# Nanobody against the chemoreceptor glutamine deamidase CheD

The target is a probable CheD from Methanomicrobiales, an enzyme of the chemotaxis system that deamidates glutamines on chemoreceptors. Every structure and every binding outcome on this page is a model's prediction, not a laboratory measurement. The binder is a nanobody (VHH), and both chains are numbered sequentially.

Target sequence: MADPVPPNGQTAMIGIGEYRVGSFPMMTIGLGSCIGLTLYDDSLKVGAMVHIMLPESAGREDRPGKYADTAIPLLLKELGAHGCKSRSLVAKMAGGACMFEYFGTNLNIGERNAEKVRALLKEHNIPLIKEDVGGKVGRSVTFHPASGGKVNVRRADGTTGVL

Starting binder sequence: QVQLVESGGGSVQPGGSLRLSCVVSGYSIRELLMGWFRQVPGKGLEWVSGILDLLDETYYADSVKGRFTISQDNAKNTVYLQMNSLKPEDTAMYYCAALLPFIWTPDKNEYWGKGTQVTVSS

Predicted starting complex, target first:
């Protein structure tokens, strides 16, 4: 069952490796190197959001949404169950910060996440139309499928953006 | 409260070995980026080594690569730095750090120990 949006619209909170699919608002907070990814079908006003922690599962079996390589196929399956076709989907993402400069670029987990997400989206022919990734600051993200798939970003430095 | 306590420092002749330990309490190190840093008097803080056990990845500064080995024991919540082939330039105060890379919080995203002295005298 897709959850109906109540009149005052409760926002679904999405933690690490969690995901939701529907038309209600969805939020994930505190993105460091993690990625908040949205997939959206504007014709149906249905979308999915996931909080990705690492680029590859590498044999880990705890939660498919934690890893880009398992999360994206999972979202596509779940969106398909809601009637969305992959060719109708667009993507937006935020996060992927590197908050610790001490270790140089070899330990930029955020960049590794963003690069893997871009590669997987290209593999599935899903356009990435907006992104707010990289830098040194954390982000919180709110996704509004019922409002044209708008993605509001609040950064830890107090700045905001709309994707 | 997250606390980091280093031990294992001391004096050694050039070519010798020491093993530093960092016991962490108040947080599991499994998903943390653990690191060793050092400071020579009159110089800034220098990164030495890091471990992200969740990814089975270890990292080393060029100056110590091949001589130092970082490891951790999740059951003891302890990080180690095995230092071999020590040189006088390795003399420094060594600090353990625990870093939270995945999630940003408004409180604290890094924790530091008080350090342990390593002296390599020729």

## The site and the starting design

The target surface mixes greasy and charged patches. I16, M53, L54, M99, F100, F103, L107 and I109 offer nonpolar contact, while K66, R60 and R112 add positive charge.

The binder's CDR3 lies along the target's G30 to C34 stretch. Binder P101, F102 and W104 make backbone hydrogen bonds there, and their side chains, with that of I103, pack on nonpolar target residues nearby. CDR2 places L52 on target I109, and L54 and L55 on target L54. Binder E31 and E57 form salt bridges with target K66 and R112. Binder E110 hydrogen-bonds to target Y102.

Each round below mutates the best design so far, the incumbent, and is compared with it.

## Round 1: L100N

The mutation is L to N at position 100, in CDR3. It is predicted to strengthen binding, and N100 joins the incumbent. Both the old leucine and the new asparagine only graze target M99 and F100, so the contacts do not account for the gain. One possible reason is that a polar side chain is more at ease than a greasy one where so little of it is covered by the target.

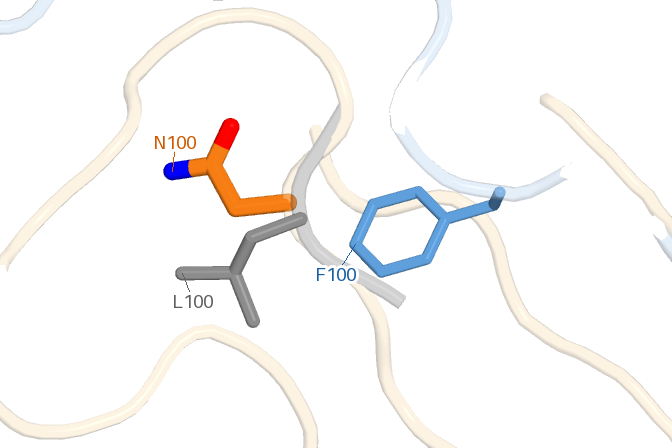
L100N on the binder beside target F100, with the old side chain in gray, the new one in orange and the target in blue. Dashes in these pictures mark polar contacts in a single prediction; the description keeps to bonds found in a majority of the models.

## Round 2: G35S, P101I

This round pairs G to S at position 35, in CDR1, with P to I at position 101, in CDR3. Predicted binding is improved, and both mutations are carried forward. S35 touches target F103 as lightly as G35 did. I101 keeps what P101 had: backbone hydrogen bonds to target S33 and packing on target F100 and I109. Isoleucine is nonpolar and fits that greasy setting, but so does proline, so the contacts leave the gain largely unexplained. Nor can it be divided between the two mutations.

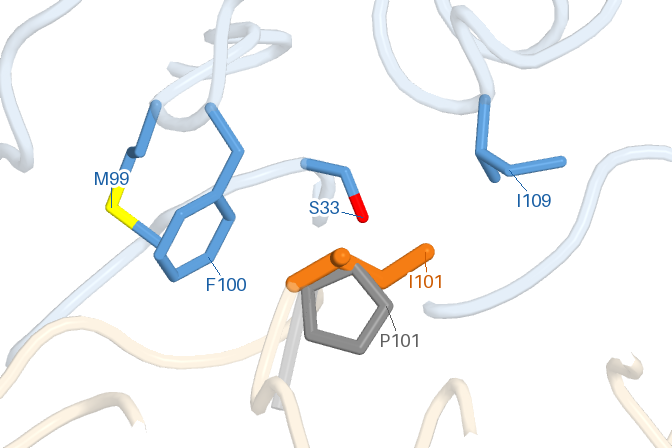
P101I on the binder, with target S33, M99, F100 and I109.

## Round 3: L52S, L54V, L55A

Three CDR2 leucines shrink together: L to S at position 52, L to V at 54 and L to A at 55. Predicted binding is weaker, and the incumbent stays. S52 loses the packing on target I109. V54 still reaches target M53 but no longer packs on target L54, and its backbone hydrogen bond to target R60 passes to A55. The salt bridge between binder E31 and target K66 also disappears. The likely reason is lost nonpolar surface, though the round cannot say which leucine matters most.

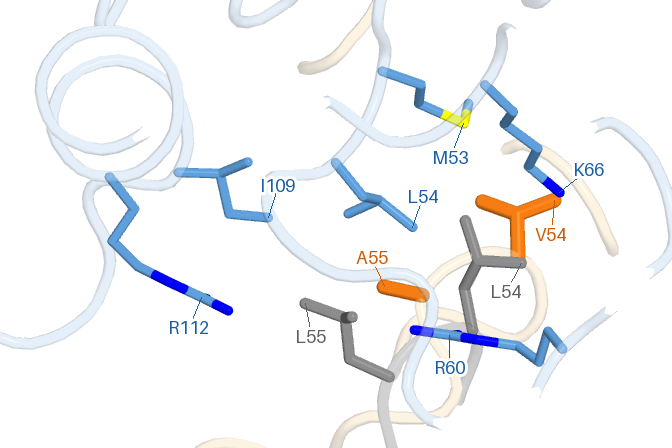
L54V and L55A on the binder, with target M53, L54, R60, K66, I109 and R112.

## Round 4: L54M, L55I, Y59K

Here L becomes M at position 54, L becomes I at 55 and Y becomes K at 59, all in CDR2. Predicted binding is essentially unchanged, so none of the three is kept. M54 holds target M53 but gives up target L54 and the backbone hydrogen bond to R60. I55 stays on target L54, and K59 still packs on target L107, as Y59 did. Contacts elsewhere shift both ways: binder L52 gains target L107, while L33 and L99 lose target F103. A plausible reading is that similar nonpolar side chains at 54 and 55 largely preserve the fit.

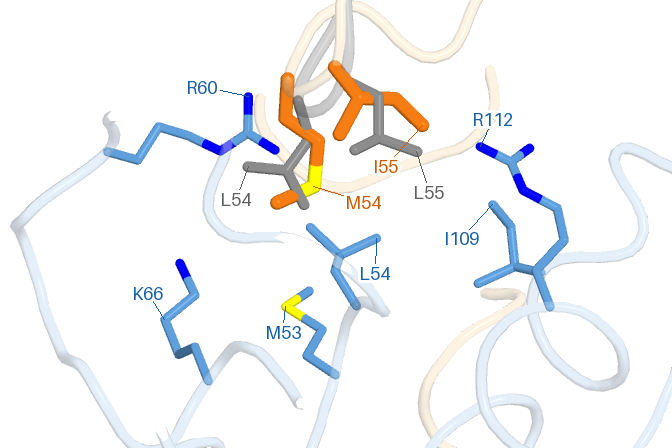
L54M and L55I on the binder, with target M53, L54, R60, K66, I109 and R112.

## Round 5: E110F

A single mutation turns E into F at position 110, near the end of CDR3. It is predicted to weaken binding, and E110 stays. The glutamate packs on target F100 and hydrogen-bonds to target Y102. Phenylalanine keeps the packing but cannot make that side-chain hydrogen bond, which probably explains at least part of the loss.

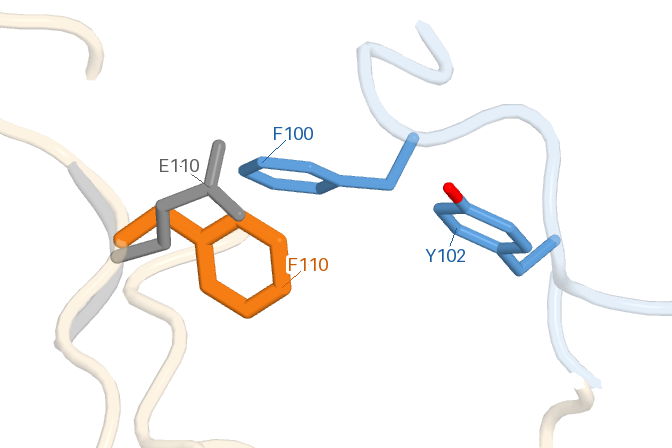
E110F on the binder, with target F100 and Y102.

## Round 6: Y59L, F102G

Y becomes L at position 59, in CDR2, and F becomes G at 102, in CDR3. The pair is predicted to destabilize the complex severely, and the incumbent stands. L59 still packs on target L107 and adds N106. F102, by contrast, had packed on target C34, M53 and L54 and made backbone hydrogen bonds with G32, S33 and C34; G102 retains only faint contacts. The E31 salt bridge to target K66 goes too. Losing a large aromatic side chain is the likelier cause, although the mutations were not tested apart.

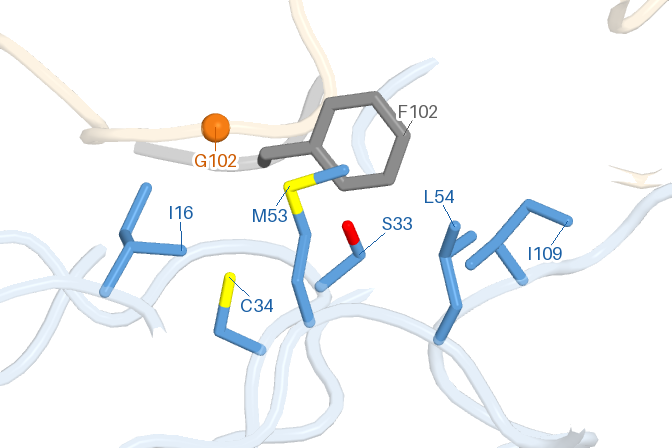
F102G on the binder, with target I16, S33, C34, M53, L54 and I109.

## Round 7: F102I, I103F

Neighboring CDR3 residues change: F to I at position 102 and I to F at 103. Predicted binding is much weaker, and neither mutation is kept. I102 still packs on target M53 but not on C34 or L54, and its backbone hydrogen bond with target G32 is gone. F103 holds target I16 but drops G30. The salt bridge from binder E31 to target K66 is lost as well. Isoleucine's smaller side chain may leave the space around position 102 poorly filled, but the share due to position 103 is unknown.

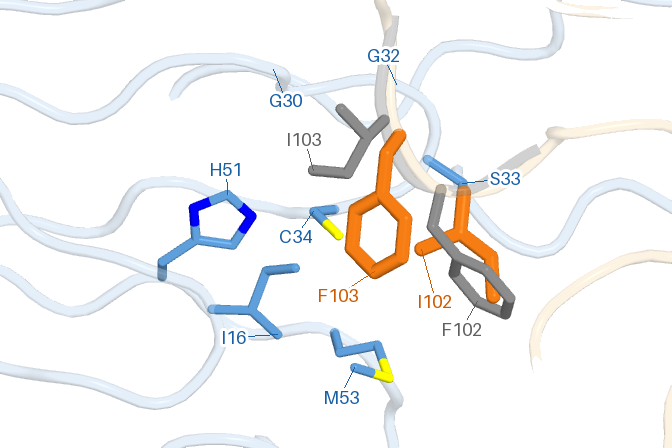
F102I and I103F on the binder, with target I16, G30, G32, S33, C34, H51 and M53.

## Round 8: E31Y, L99F, I101P

E becomes Y at position 31, in CDR1, while in CDR3 L becomes F at 99 and I returns to P at 101. Predicted binding is reduced, so the incumbent remains. Y31 hardly meets target M53 and K66, and the salt bridge is gone. F99 packs on the same target residues as L99: F100, Y102 and F103. P101 keeps its hydrogen bonds to target S33 and its packing on I109, but not on F100. Tyrosine's lack of negative charge opposite a lysine is a reasonable partial explanation; the round does not isolate it.

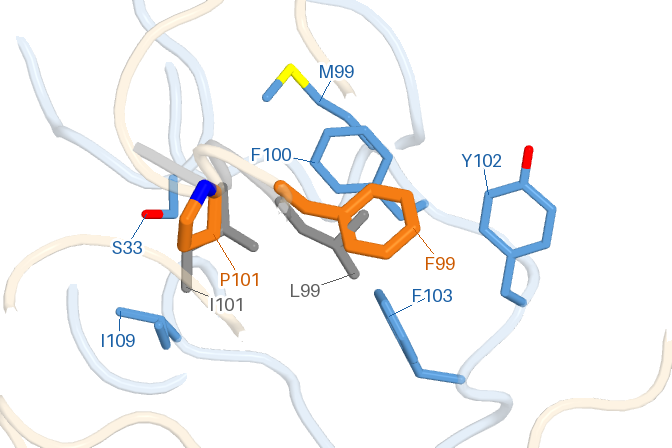
I101P and L99F on the binder, with target S33, M99, F100, Y102, F103 and I109.

## Round 9: R30S, L54M, L55I

R to S at position 30, in CDR1, joins L to M at 54 and L to I at 55, in CDR2. The combination is predicted to stabilize the complex, and all three mutations enter the incumbent. Neither R30 nor S30 has a steady target contact. M54 keeps target M53 and the backbone hydrogen bond to R60, though not the packing on L54. I55 holds target L54 and adds packing and a backbone hydrogen bond to R60. Those additions may help. Round 4 tried the same CDR2 pair with Y59K and without R30S, so either difference could explain the contrasting results.

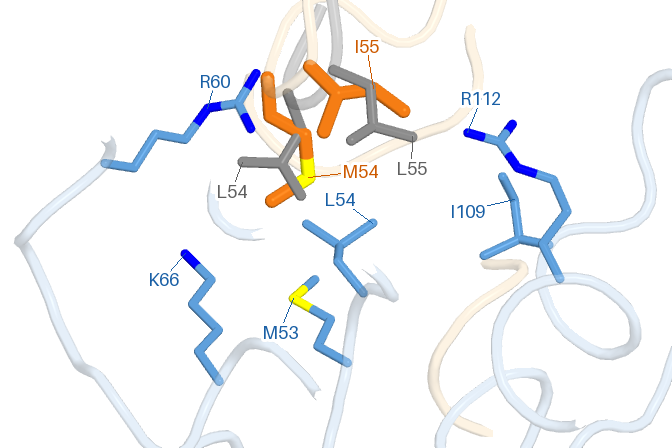
L54M and L55I on the binder, with target M53, L54, R60, K66, I109 and R112.

## Round 10: L52M, I55K, I101L

The mutations are L to M at position 52, I to K at 55 and I to L at 101. Together they are predicted to weaken binding greatly, and the incumbent is unchanged. M52 keeps target I109 and adds L54. K55 loses all steady contact, including that with target R60, and M54 loses its own contacts with M53 and R60. L101 trades target I109 for F103. Placing a positive lysine near a positive arginine is a likely problem, but the loss cannot be pinned on it alone.

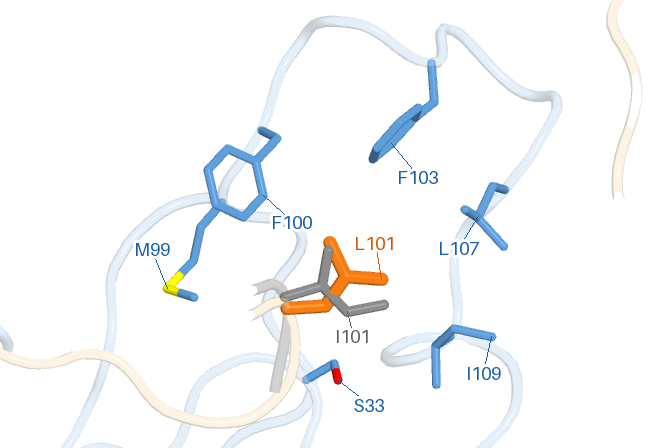
I101L on the binder, with target S33, M99, F100, F103, L107 and I109.

## Round 11: L99Y, I101P, E110L

Three CDR3 positions change: L to Y at 99, I to P at 101 and E to L at 110. Predicted binding is far weaker, and all three are dropped. Y99 gains packing on target M99 and a hydrogen bond to its backbone. P101 keeps the hydrogen bonds to target S33 but loses packing on F100 and I109. L110 still packs on target F100 without the hydrogen bond to Y102. The new tyrosine contacts evidently do not make up for the rest; leucine's inability to replace glutamate's hydrogen bond may contribute.

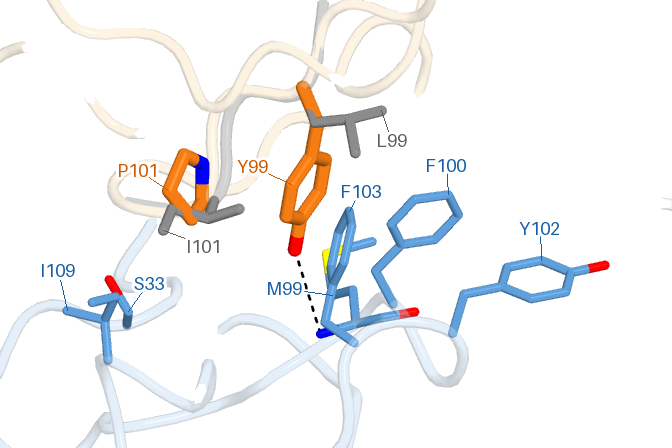
I101P and L99Y on the binder, with target S33, M99, F100, Y102, F103 and I109.

## Round 12: D56K

D becomes K at position 56, in CDR2. Predicted binding is about the same, and D56 is retained. The aspartate only brushes target R60, and the lysine has no steady contact at all. With so little interaction to lose, even a reversal of charge seems to matter little here.

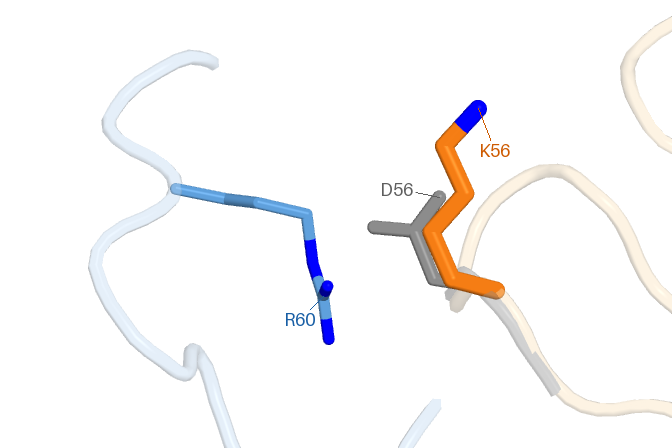
D56K on the binder, with target R60.

## Round 13: L52P, I101T

L becomes P at position 52, in CDR2, and I becomes T at 101, in CDR3. Predicted binding falls sharply, and the incumbent stays. P52 merely grazes target I109, where L52 packed. T101 keeps its hydrogen bonds to target S33 and its packing on F100, but also loses I109. The E31 salt bridge to target K66 and the M54 contacts with M53 and R60 vanish. Reduced nonpolar contact around I109 fits the result, without separating the mutations.

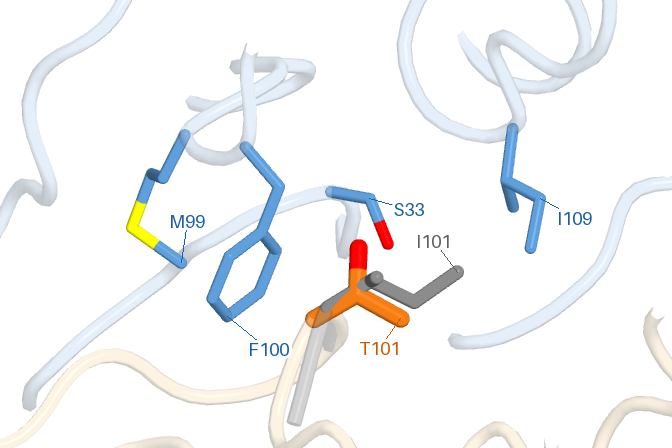
I101T on the binder, with target S33, M99, F100 and I109.

## Round 14: I101R

This single mutation puts R in place of I at position 101. It is predicted to weaken binding strongly, and I101 remains. R101 keeps the backbone hydrogen bonds to target S33 and the packing on F100, and gains packing on M99 and a hydrogen bond to its backbone. It loses target I109, and binder E110 loses its hydrogen bond to Y102. A charged side chain probably pays a price in this largely nonpolar pocket that the new contacts do not repay.

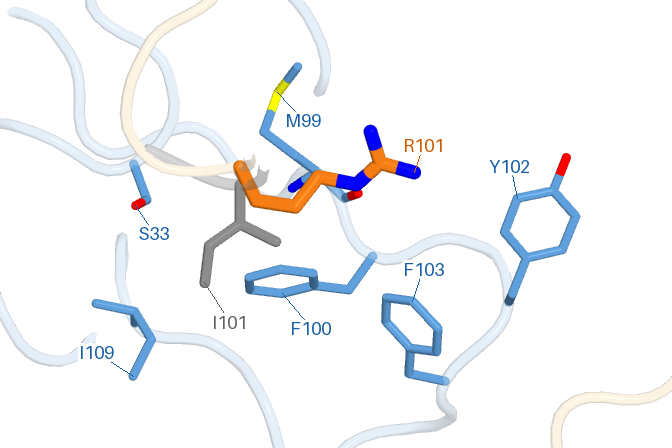
I101R on the binder, with target S33, M99, F100, Y102, F103 and I109.

## Round 15: I103Y

I becomes Y at position 103, in CDR3. Predicted binding is reduced, and I103 is kept. Tyrosine still packs on target I16 and G30 and even adds I29, so the contacts do not explain the loss. The larger, more polar side chain may simply suit this spot less well.

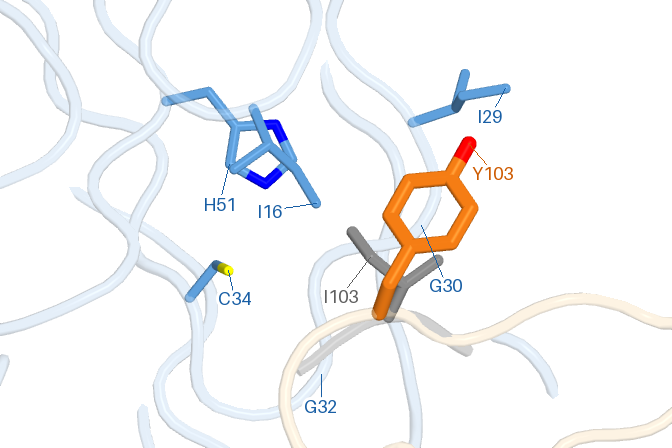
I103Y on the binder, with target I16, I29, G30, G32, C34 and H51.

## The final design

The best design is the incumbent from round 9. It carries R30S, G35S, L54M, L55I, L100N and P101I, and its predicted binding is far stronger than that of the starting design.

Final binder sequence: QVQLVESGGGSVQPGGSLRLSCVVSGYSISELLMSWFRQVPGKGLEWVSGILDMIDETYYADSVKGRFTISQDNAKNTVYLQMNSLKPEDTAMYYCAALNIFIWTPDKNEYWGKGTQVTVSS

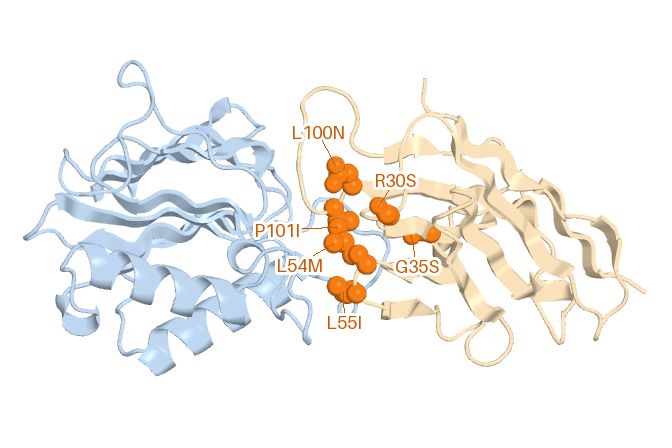
The whole final complex, with the target in pale blue, the binder in pale orange and the side chains that differ from the start as orange spheres.

## What this target wants from a binder

The predictions favor a nonpolar CDR3 core against the target's G30 to C34 stretch. Position 102 favors a large aromatic: F102 is predicted to outperform the glycine and isoleucine versions, though each was tested with a partner mutation. At 103, isoleucine is preferred; tyrosine alone is predicted to be worse. At 101, isoleucine is the best choice seen, and arginine alone is strongly disfavored. Leucine, threonine and a return to proline also appear only in combinations with weaker predicted binding. Keeping the hydrogen bonds to target S33 is not enough, since every variant at 101 does so.

Around this core, polar groups need matching partners. Position 110 favors glutamate, which can hydrogen-bond to target Y102; phenylalanine alone is predicted to be worse. Position 31 favors a negative charge facing target K66, although its replacement was tested only in company. E57 opposite target R112 and W104 beside M99, G138 and A156 look useful in the model but were never mutated.

CDR2 favors nonpolar side chains of good size: leucine at 52, methionine at 54 and isoleucine at 55. Smaller residues at these positions, and lysine at 55, appear only in combinations with weaker predicted binding. Position 56 tolerates a change of charge, and asparagine suits the lightly covered position 100. The main things to avoid are charge in the pocket around 101, lost bulk at 102, and giving up established contacts for new ones, since added contacts in these rounds often came with weaker predicted binding.